Side-chain requirements for a nanobody against a BON domain-containing protein

The site on this BON domain-containing protein from Nitriliruptor sp. posed a problem of mixed chemistry. Helical leucines lay among arginines and other polar residues, beside a strand bearing both hydrophobic and acidic side chains. A binder had to cover nonpolar surface while leaving charged groups with either a partner or access to water.

Target sequence: MTLPKGGRYEFHVTQRLTREAVEAFPGFAVASAPSGTVLLGHVRDDDELRDILSRMQRLRLSILDVHRLPDRPGGDQPGDADARHRSPPSPVR

Starting nanobody (VHH): QVQLQESGGGLVQPGGSLRLSCAASGSTFSRFMLGWYRQPPGKQREWVATITPNGLTIYADSVKGRFAISRDNAKNTVYLQMNDLKPEDTAVYYCNADSPRGESWGQGTQVTVSS

The two are predicted to dock like this:
């Protein structure tokens, strides 16, 4: 059995994340949006997707939306994301 | 704290449909992330679908377009509508309720898809 290649996922939650909460999602880009926070990152498979959802629940994050971004040559385009294009992904450090 | 009981499993021919139900007692469902898992014969339990407290539904790739999860908070019940069933959907199906305090599991209901 060959595991499928992962995909890039976008998670929208209503809360702003503390630094501690951001550290629970290593490797994810975190950005502000009018509706709360957008997390963008690679998800290996369905098991990891479910684990991320559970972690969000345990952190009491209210999940507004989850979707897989289209696979495209040359990288992802967050055109359907609710985030405005005037705010590039912020480093969270 | 929440107790879960699945029902609605059975034997069905390929291409058929079943609707599973999972009733909760001992606690109110409304703040729980609810889901369905399955354990095929001789394999590990695998995630099938999740519905969040606000009604967002998320599915494993193998069931997208064929299965639909829903919840009725007034009845403390979560459902799984399974359509276009295939032999590989044969499994014991488990209901799951997830909260910051942890997970609760039902005892399972058998679904068998065979000619």
């Amino acid at each position: 059995m060959t595991l499928p290649k992962g995909g890039r996922y976008e998670f929208h939650v209503t809360q702003r994340l503390t630094r501690e909460a951001v550290e629970a999602f290593p490797g994810f880009a975190v950005a502000s949006a009018p509706s709360g926070t957008v997390l963008l990152g690679h998800v290996r498979d369905d098991d990891e997707l479910r684990d991320i959802l559970s972690r969000m629940q345990r952190l009491r994050l209210s999940i507004l939306d989850v979707h897989r971004l289209p696979d495209r040559p040359g990288g992802d385009q967050p055109g359907d994301a609710d985030a405005r294009h005037r705010s590039p992904p912020s480093p969270v450090r | 704290q929440v107790q879960l009981q699945e029902s609605g499993g059975g034997l069905v021919q390929p291409g058929g449909s079943l609707r599973l139900s999972c009733a909760a007692s001992g606690s109110t469902f409304s703040r729980f992330m609810l889901g369905w898992y399955r354990q095929p014969p001789g394999k590990q339990r695998e995630w099938v679908a999740t519905i969040t407290p606000n009604g967002l539904t998320i599915y494993a790739d193998s069931v997208k377009g064929r299965f639909a999860i829903s919840r009725d908070n007034a009845k403390n019940t979560v459902y799984l509508q399974m359509n276009d069933l295939k032999p590989e959907d044969t499994a014991v199906y488990y209901c799951n309720a997830d909260s910051p305090r942890g997970e609760s599991w039902g005892q399972g209901t058998q679904v068998t898809v065979s000619s």

All structures and binding outcomes described here were computed rather than measured. Each candidate carried one or more swaps made in the incumbent, the best design up to that point, and was compared with it. Numbering is sequential along each chain and follows no antibody scheme. Target residues are identified as such, and all others belong to the nanobody.

The first candidate, P53I in CDR2, weakened the modelled interaction. Proline had only grazed target Q57, whereas isoleucine rested against it, so the contacts did not explain the loss. Proline restricts the backbone and may have helped to shape the loop. The starting design remained the incumbent.

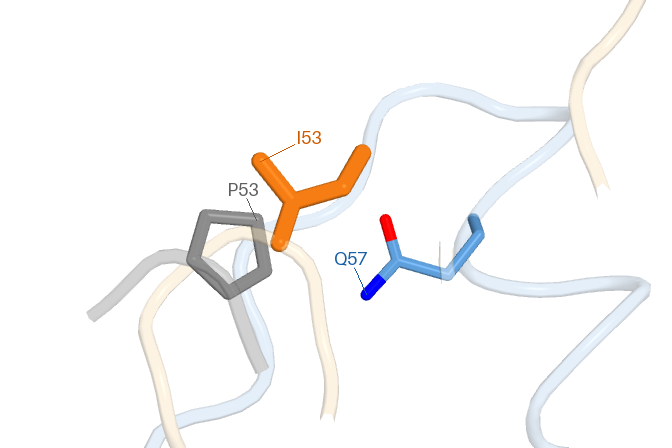
P53I beside target Q57, with the old side chain in gray, the new one in orange and the target residue in blue. The close-ups each come from a single predicted structure, whose polar contacts are dashed; the text counts only contacts that most of the models share.

Combining swaps in CDR2 and CDR3, L56A/D98S made the modelled interaction much weaker. L56 had lain against target D65, while D98 had formed salt bridges to target R50 and R58, a hydrogen bond to target S54 and a backbone hydrogen bond to target Q57. The candidate could not be placed reliably on the target. Alanine removed nonpolar bulk and serine removed a charge, and either could have been responsible.

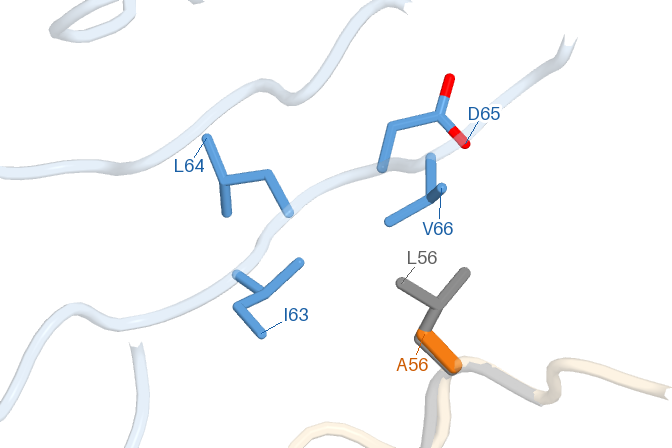
L56A laid onto the earlier design's pose, with target I63, L64, D65 and V66.

L56W/D98S also greatly weakened the predicted interaction, and no dependable binding geometry emerged. A large aromatic ring in place of the leucine beside target D65 thus did not rescue a design carrying S98. The shared serine was a plausible cause of both losses, but it was never tested alone, and neither pair was kept.

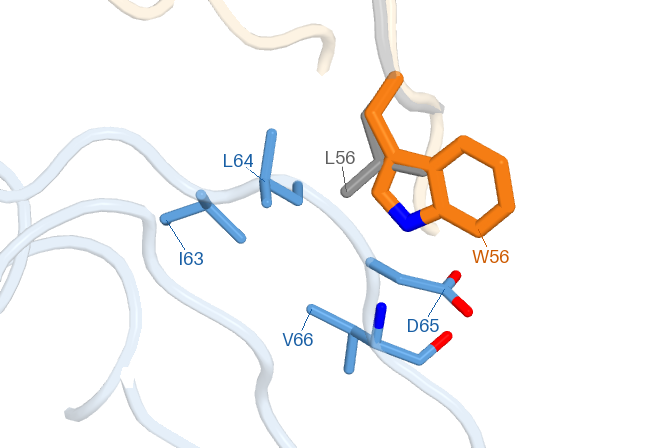
L56W superimposed on the earlier pose, near target I63, L64, D65 and V66.

With N54W in CDR2, the modelled interaction became weaker. Asparagine had hydrogen-bonded to the backbone of target I63, and the tryptophan candidate's position was uncertain. An indole can donate a hydrogen bond, but it probably could not reproduce the geometry of the small amide so close to the target's main chain.

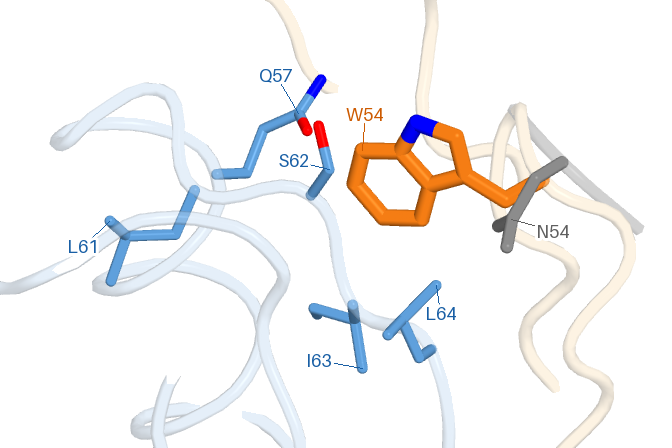
N54W overlaid on the earlier pose, with target Q57, L61, S62, I63 and L64.

The CDR1 swap M33T weakened the modelled interaction sharply. Methionine had stretched across target L53, S54 and Q57 on the helix, whereas threonine yielded no trustworthy arrangement of the complex. A short, branched, polar side chain probably lacked the reach and flexibility to cover that surface.

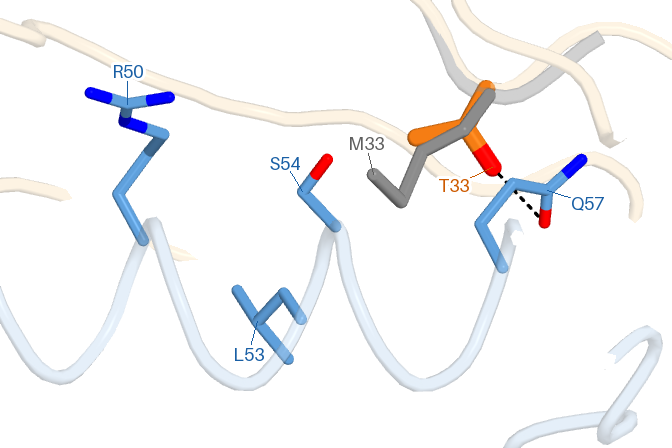
M33T with target R50, L53, S54 and Q57.

A weaker predicted interaction followed from N54D. The hydrogen bond to the backbone of target I63 disappeared, leaving only faint contact with target S62 and I63. Aspartate is nearly the same size as asparagine but is charged and has no side-chain donor, which suggested that the amide's chemistry mattered as well as its shape.

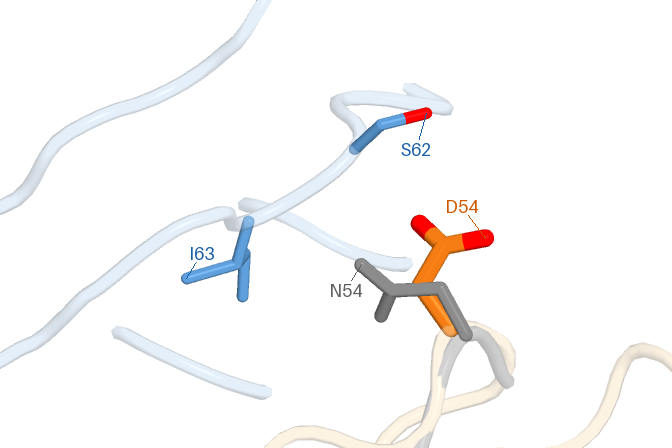
N54D near target S62 and I63, with the old binder laid onto the new pose.

The CDR3 pair S99R/E103D left the modelled interaction weaker. The backbone of S99 had hydrogen-bonded to target R58, which R99 merely brushed. Meanwhile, D103 kept the salt bridge that E103 had made to target R50 and added another to target R58. The lost hydrogen bond, or a new positive charge near the target's arginines, may have outweighed that addition, although the swaps were not separated.

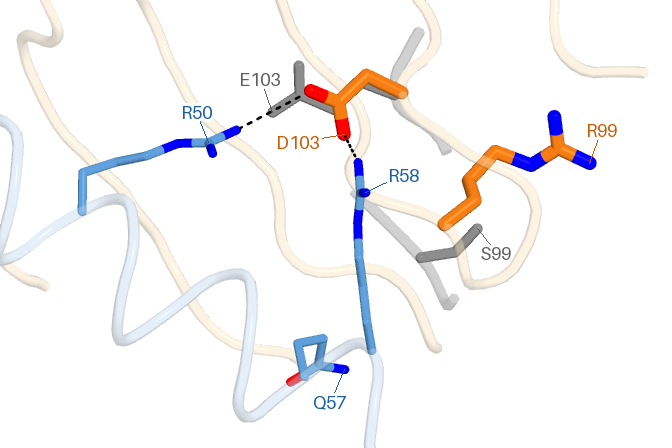
S99R/E103D with target R50, Q57 and R58.

I58V in CDR2 strengthened the modelled interaction. Isoleucine had contacted target L53 and V66, and valine retained both while also meeting target L49. Nearby, the nanobody's T50 came to rest against target L53. Removing one carbon while keeping a branched, nonpolar side chain apparently let this face settle more closely onto the hydrophobic patch. This candidate became the incumbent.

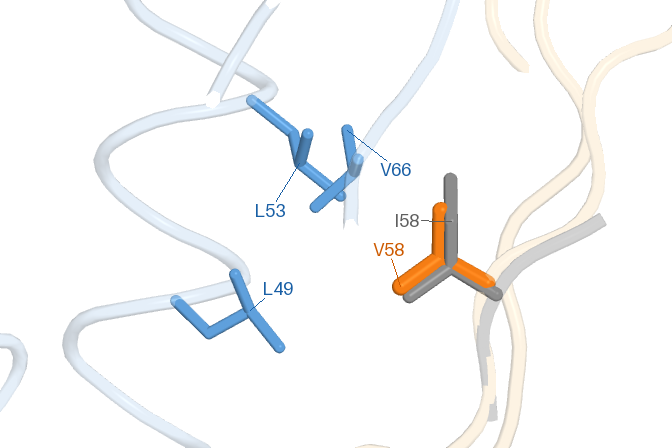
I58V with target L49, L53 and V66.

When F32I/V58T was introduced, the predicted interaction became far weaker, and the nanobody had no reliable placement. F32 in CDR1 had made only marginal contact with target Q57, though its ring may have supported the loop. Threonine resembles valine in shape but would have brought a hydroxyl against target L49, L53 and V66. Either change could have caused the loss.

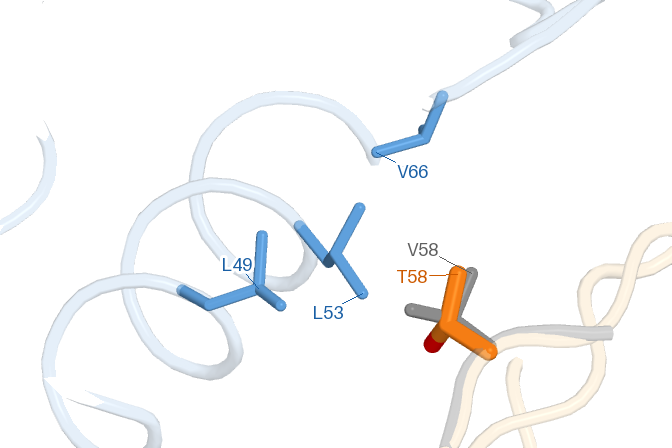
V58T laid onto the earlier pose, facing target L49, L53 and V66.

N54I produced a much weaker modelled interaction, with no well-defined complex. An isoleucine side chain could not replace the hydrogen bond to the backbone of target I63. Aromatic, acidic and aliphatic replacements had now all fared worse than asparagine, consistent with a need for a compact, neutral hydrogen-bonding group.

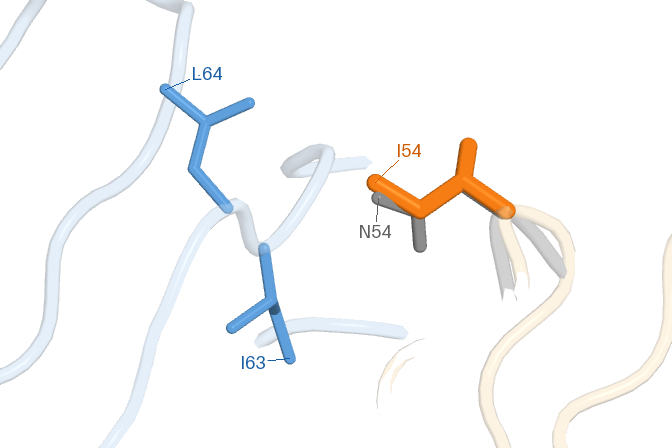
N54I superimposed on the earlier pose, beside target I63 and L64.

The modelled interaction weakened greatly with T50V/P100Y. In CDR2, T50 had sat against target L53, whereas valine only skimmed target R50 and L53. In CDR3, tyrosine kept proline's contact with target R60 and extended to target R58, but framework residue D61 lost its contact with target K5. Looser packing on the helix or a less constrained CDR3 could have been responsible.

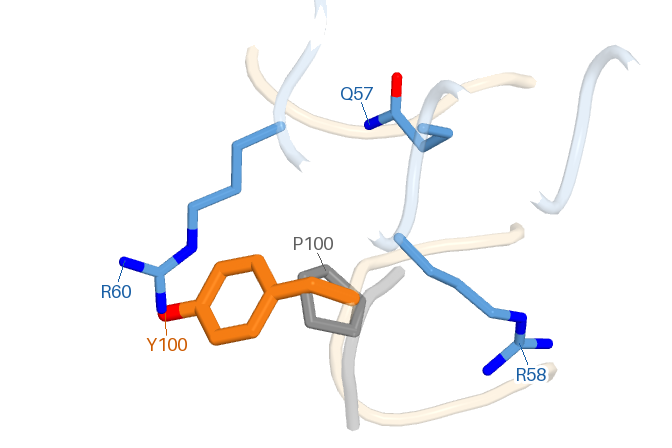
P100Y with target Q57, R58 and R60.

D98Y made the predicted interaction far weaker. In the incumbent, D98 hydrogen-bonded to target S54 and, through its backbone, to target Q57, but no longer showed its original salt bridges. The tyrosine candidate could not be positioned with confidence, perhaps because its rigid ring was too large for the space against the helix.

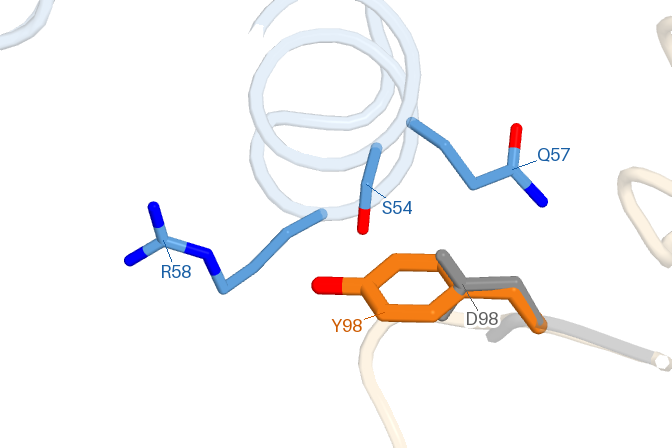
D98Y overlaid on the earlier pose, with target S54, Q57 and R58.

At the same position, D98L made the modelled interaction stronger. Leucine gave up the hydrogen bond to target S54, preserved the backbone bond to target Q57, and nestled against target S54, Q57 and R58, although M33 lost contact with that serine. Even polar residues present carbon surface, and leucine probably covered it without the cost of stripping water from a carboxylate. D98L joined I58V in the incumbent.

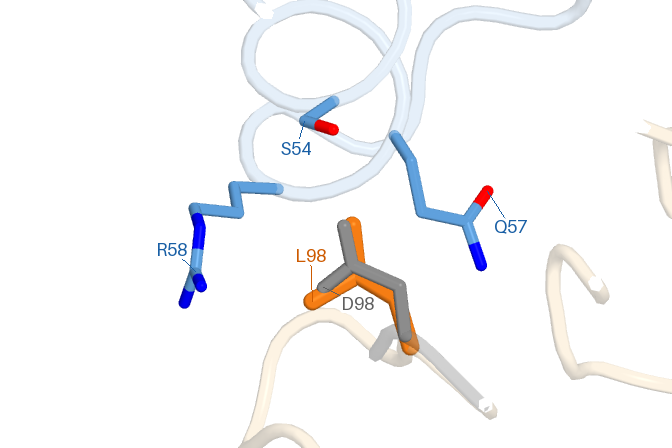
D98L with target S54, Q57 and R58, the old binder laid onto the new pose.

R31A/S99V, spanning CDR1 and CDR3, resulted in a much weaker modelled interaction. The backbone hydrogen bond from position 31 to target Q57 survived, but V99 lost serine's glancing contact with that residue. The nanobody also shifted, and P100 lost its contact with target R58. Branched valine may have altered the loop beside L98, although a role for the missing arginine could not be excluded.

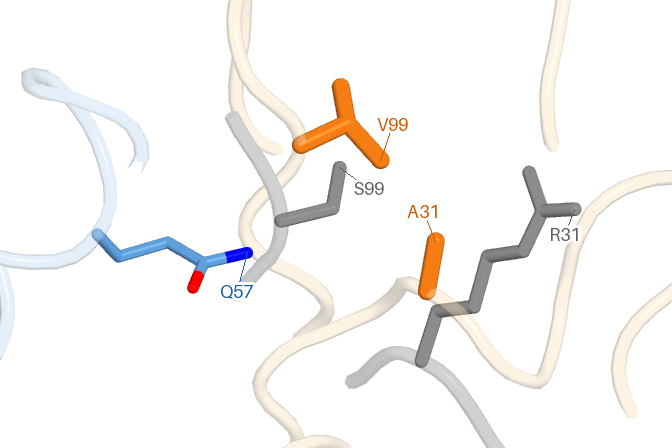
R31A/S99V with target Q57.

After V58D, the predicted interaction was far weaker. Valine had been seated against target L49 and L53, and the aspartate candidate found no convincing orientation. Burying a charge against leucines is costly, so the result supported the inference that position 58 needed a nonpolar side chain.

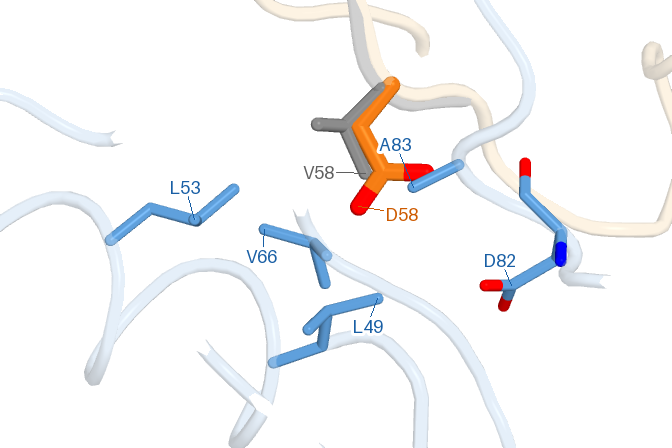
V58D laid onto the earlier pose, with target L49, L53, V66, D82 and A83.

S99Q left the strength of the modelled interaction essentially unchanged. Serine had lightly touched target Q57, and glutamine made similarly slight contact with target Q57 and R58 as the nanobody shifted. The position seemed to tolerate a longer neutral, polar residue without benefiting from it, and the incumbent kept its serine.

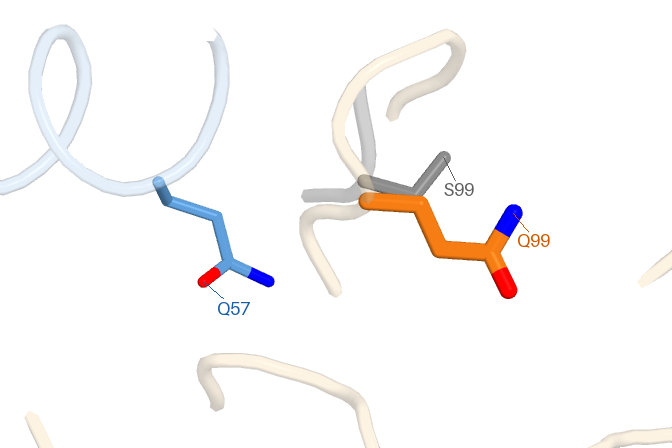
S99Q beside target Q57.

L98M gave a weaker modelled interaction. Methionine retained the backbone hydrogen bond and packing at target Q57, but lost leucine's contacts with target S54 and R58, and the nanobody moved. Hydrophobicity alone therefore appeared insufficient, with leucine's forked shape probably fitting better than either a linear chain or the tyrosine ring.

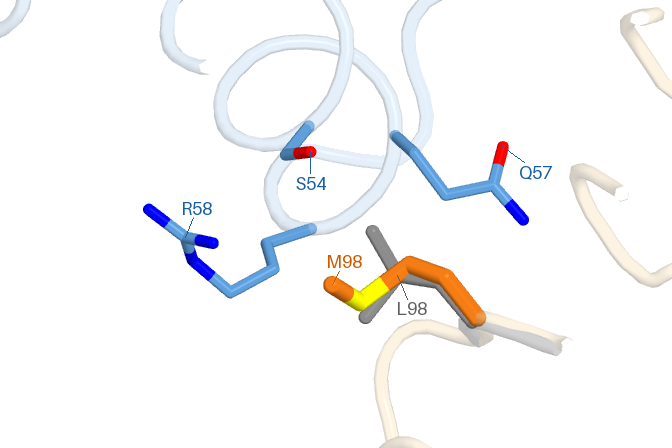
L98M with target S54, Q57 and R58.

With R101D/G102E in CDR3, the modelled interaction grew stronger. Neither original residue had made persistent contact with the target. D101 formed a salt bridge to target R60, while E102 remained without a steady partner. The bridge offered a likely explanation, but both swaps made the loop more negative near an arginine-rich surface, so neither could be credited alone. Both were carried forward.

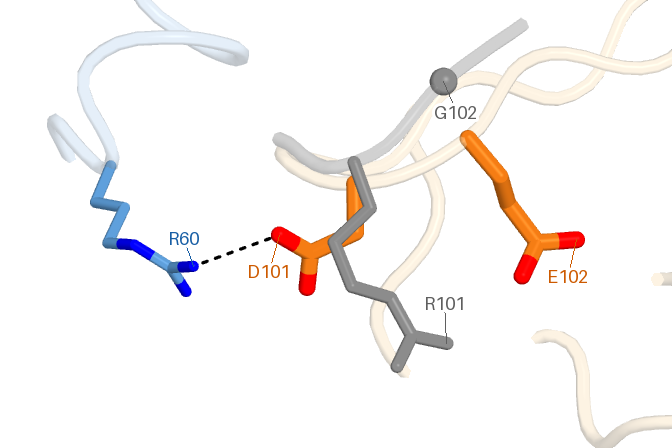
R101D/G102E with target R60.

The best design overall combined I58V/D98L/R101D/G102E. Its modelled interaction was much stronger than that of the starting nanobody, and its interface was predicted with confidence.

Final sequence: QVQLQESGGGLVQPGGSLRLSCAASGSTFSRFMLGWYRQPPGKQREWVATITPNGLTVYADSVKGRFAISRDNAKNTVYLQMNDLKPEDTAVYYCNALSPDEESWGQGTQVTVSS

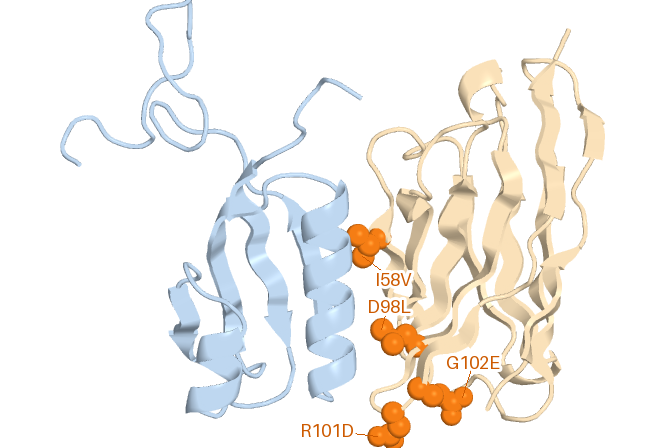
The whole final complex, with the target in pale blue, the binder in pale orange and the side chains that differ from the start as orange spheres.

Taken together, the predictions favored closely fitted nonpolar side chains over the target's helix, with acidic residues alongside. These included a flexible M33 across target L53, S54 and Q57, a compact V58 against target L49 and L53, and a branched L98 against target S54, Q57 and R58. In CDR3, D101 paired with target R60 and E103 with target R58, while P100 lay against both arginines. The neutral amide of N54 was preferred at the backbone of target I63. Further support came from T50 at target L53, L56 at target I63 and D65, and the R31 backbone at target Q57. Framework residues Y37, W47 and D61 covered the region of target D46, L49 and R50 but were never varied.

The predictions disfavored charge at position 58, shortening M33 to threonine, replacing the N54 amide, exchanging P53 for isoleucine, and placing tyrosine or methionine at position 98. Additional contact alone did not ensure a stronger modelled interaction. The favored binder kept its hydrogen bonds to target Q57 and I63, matched aliphatic shape to the helix, and offered negative charge to the neighboring arginines.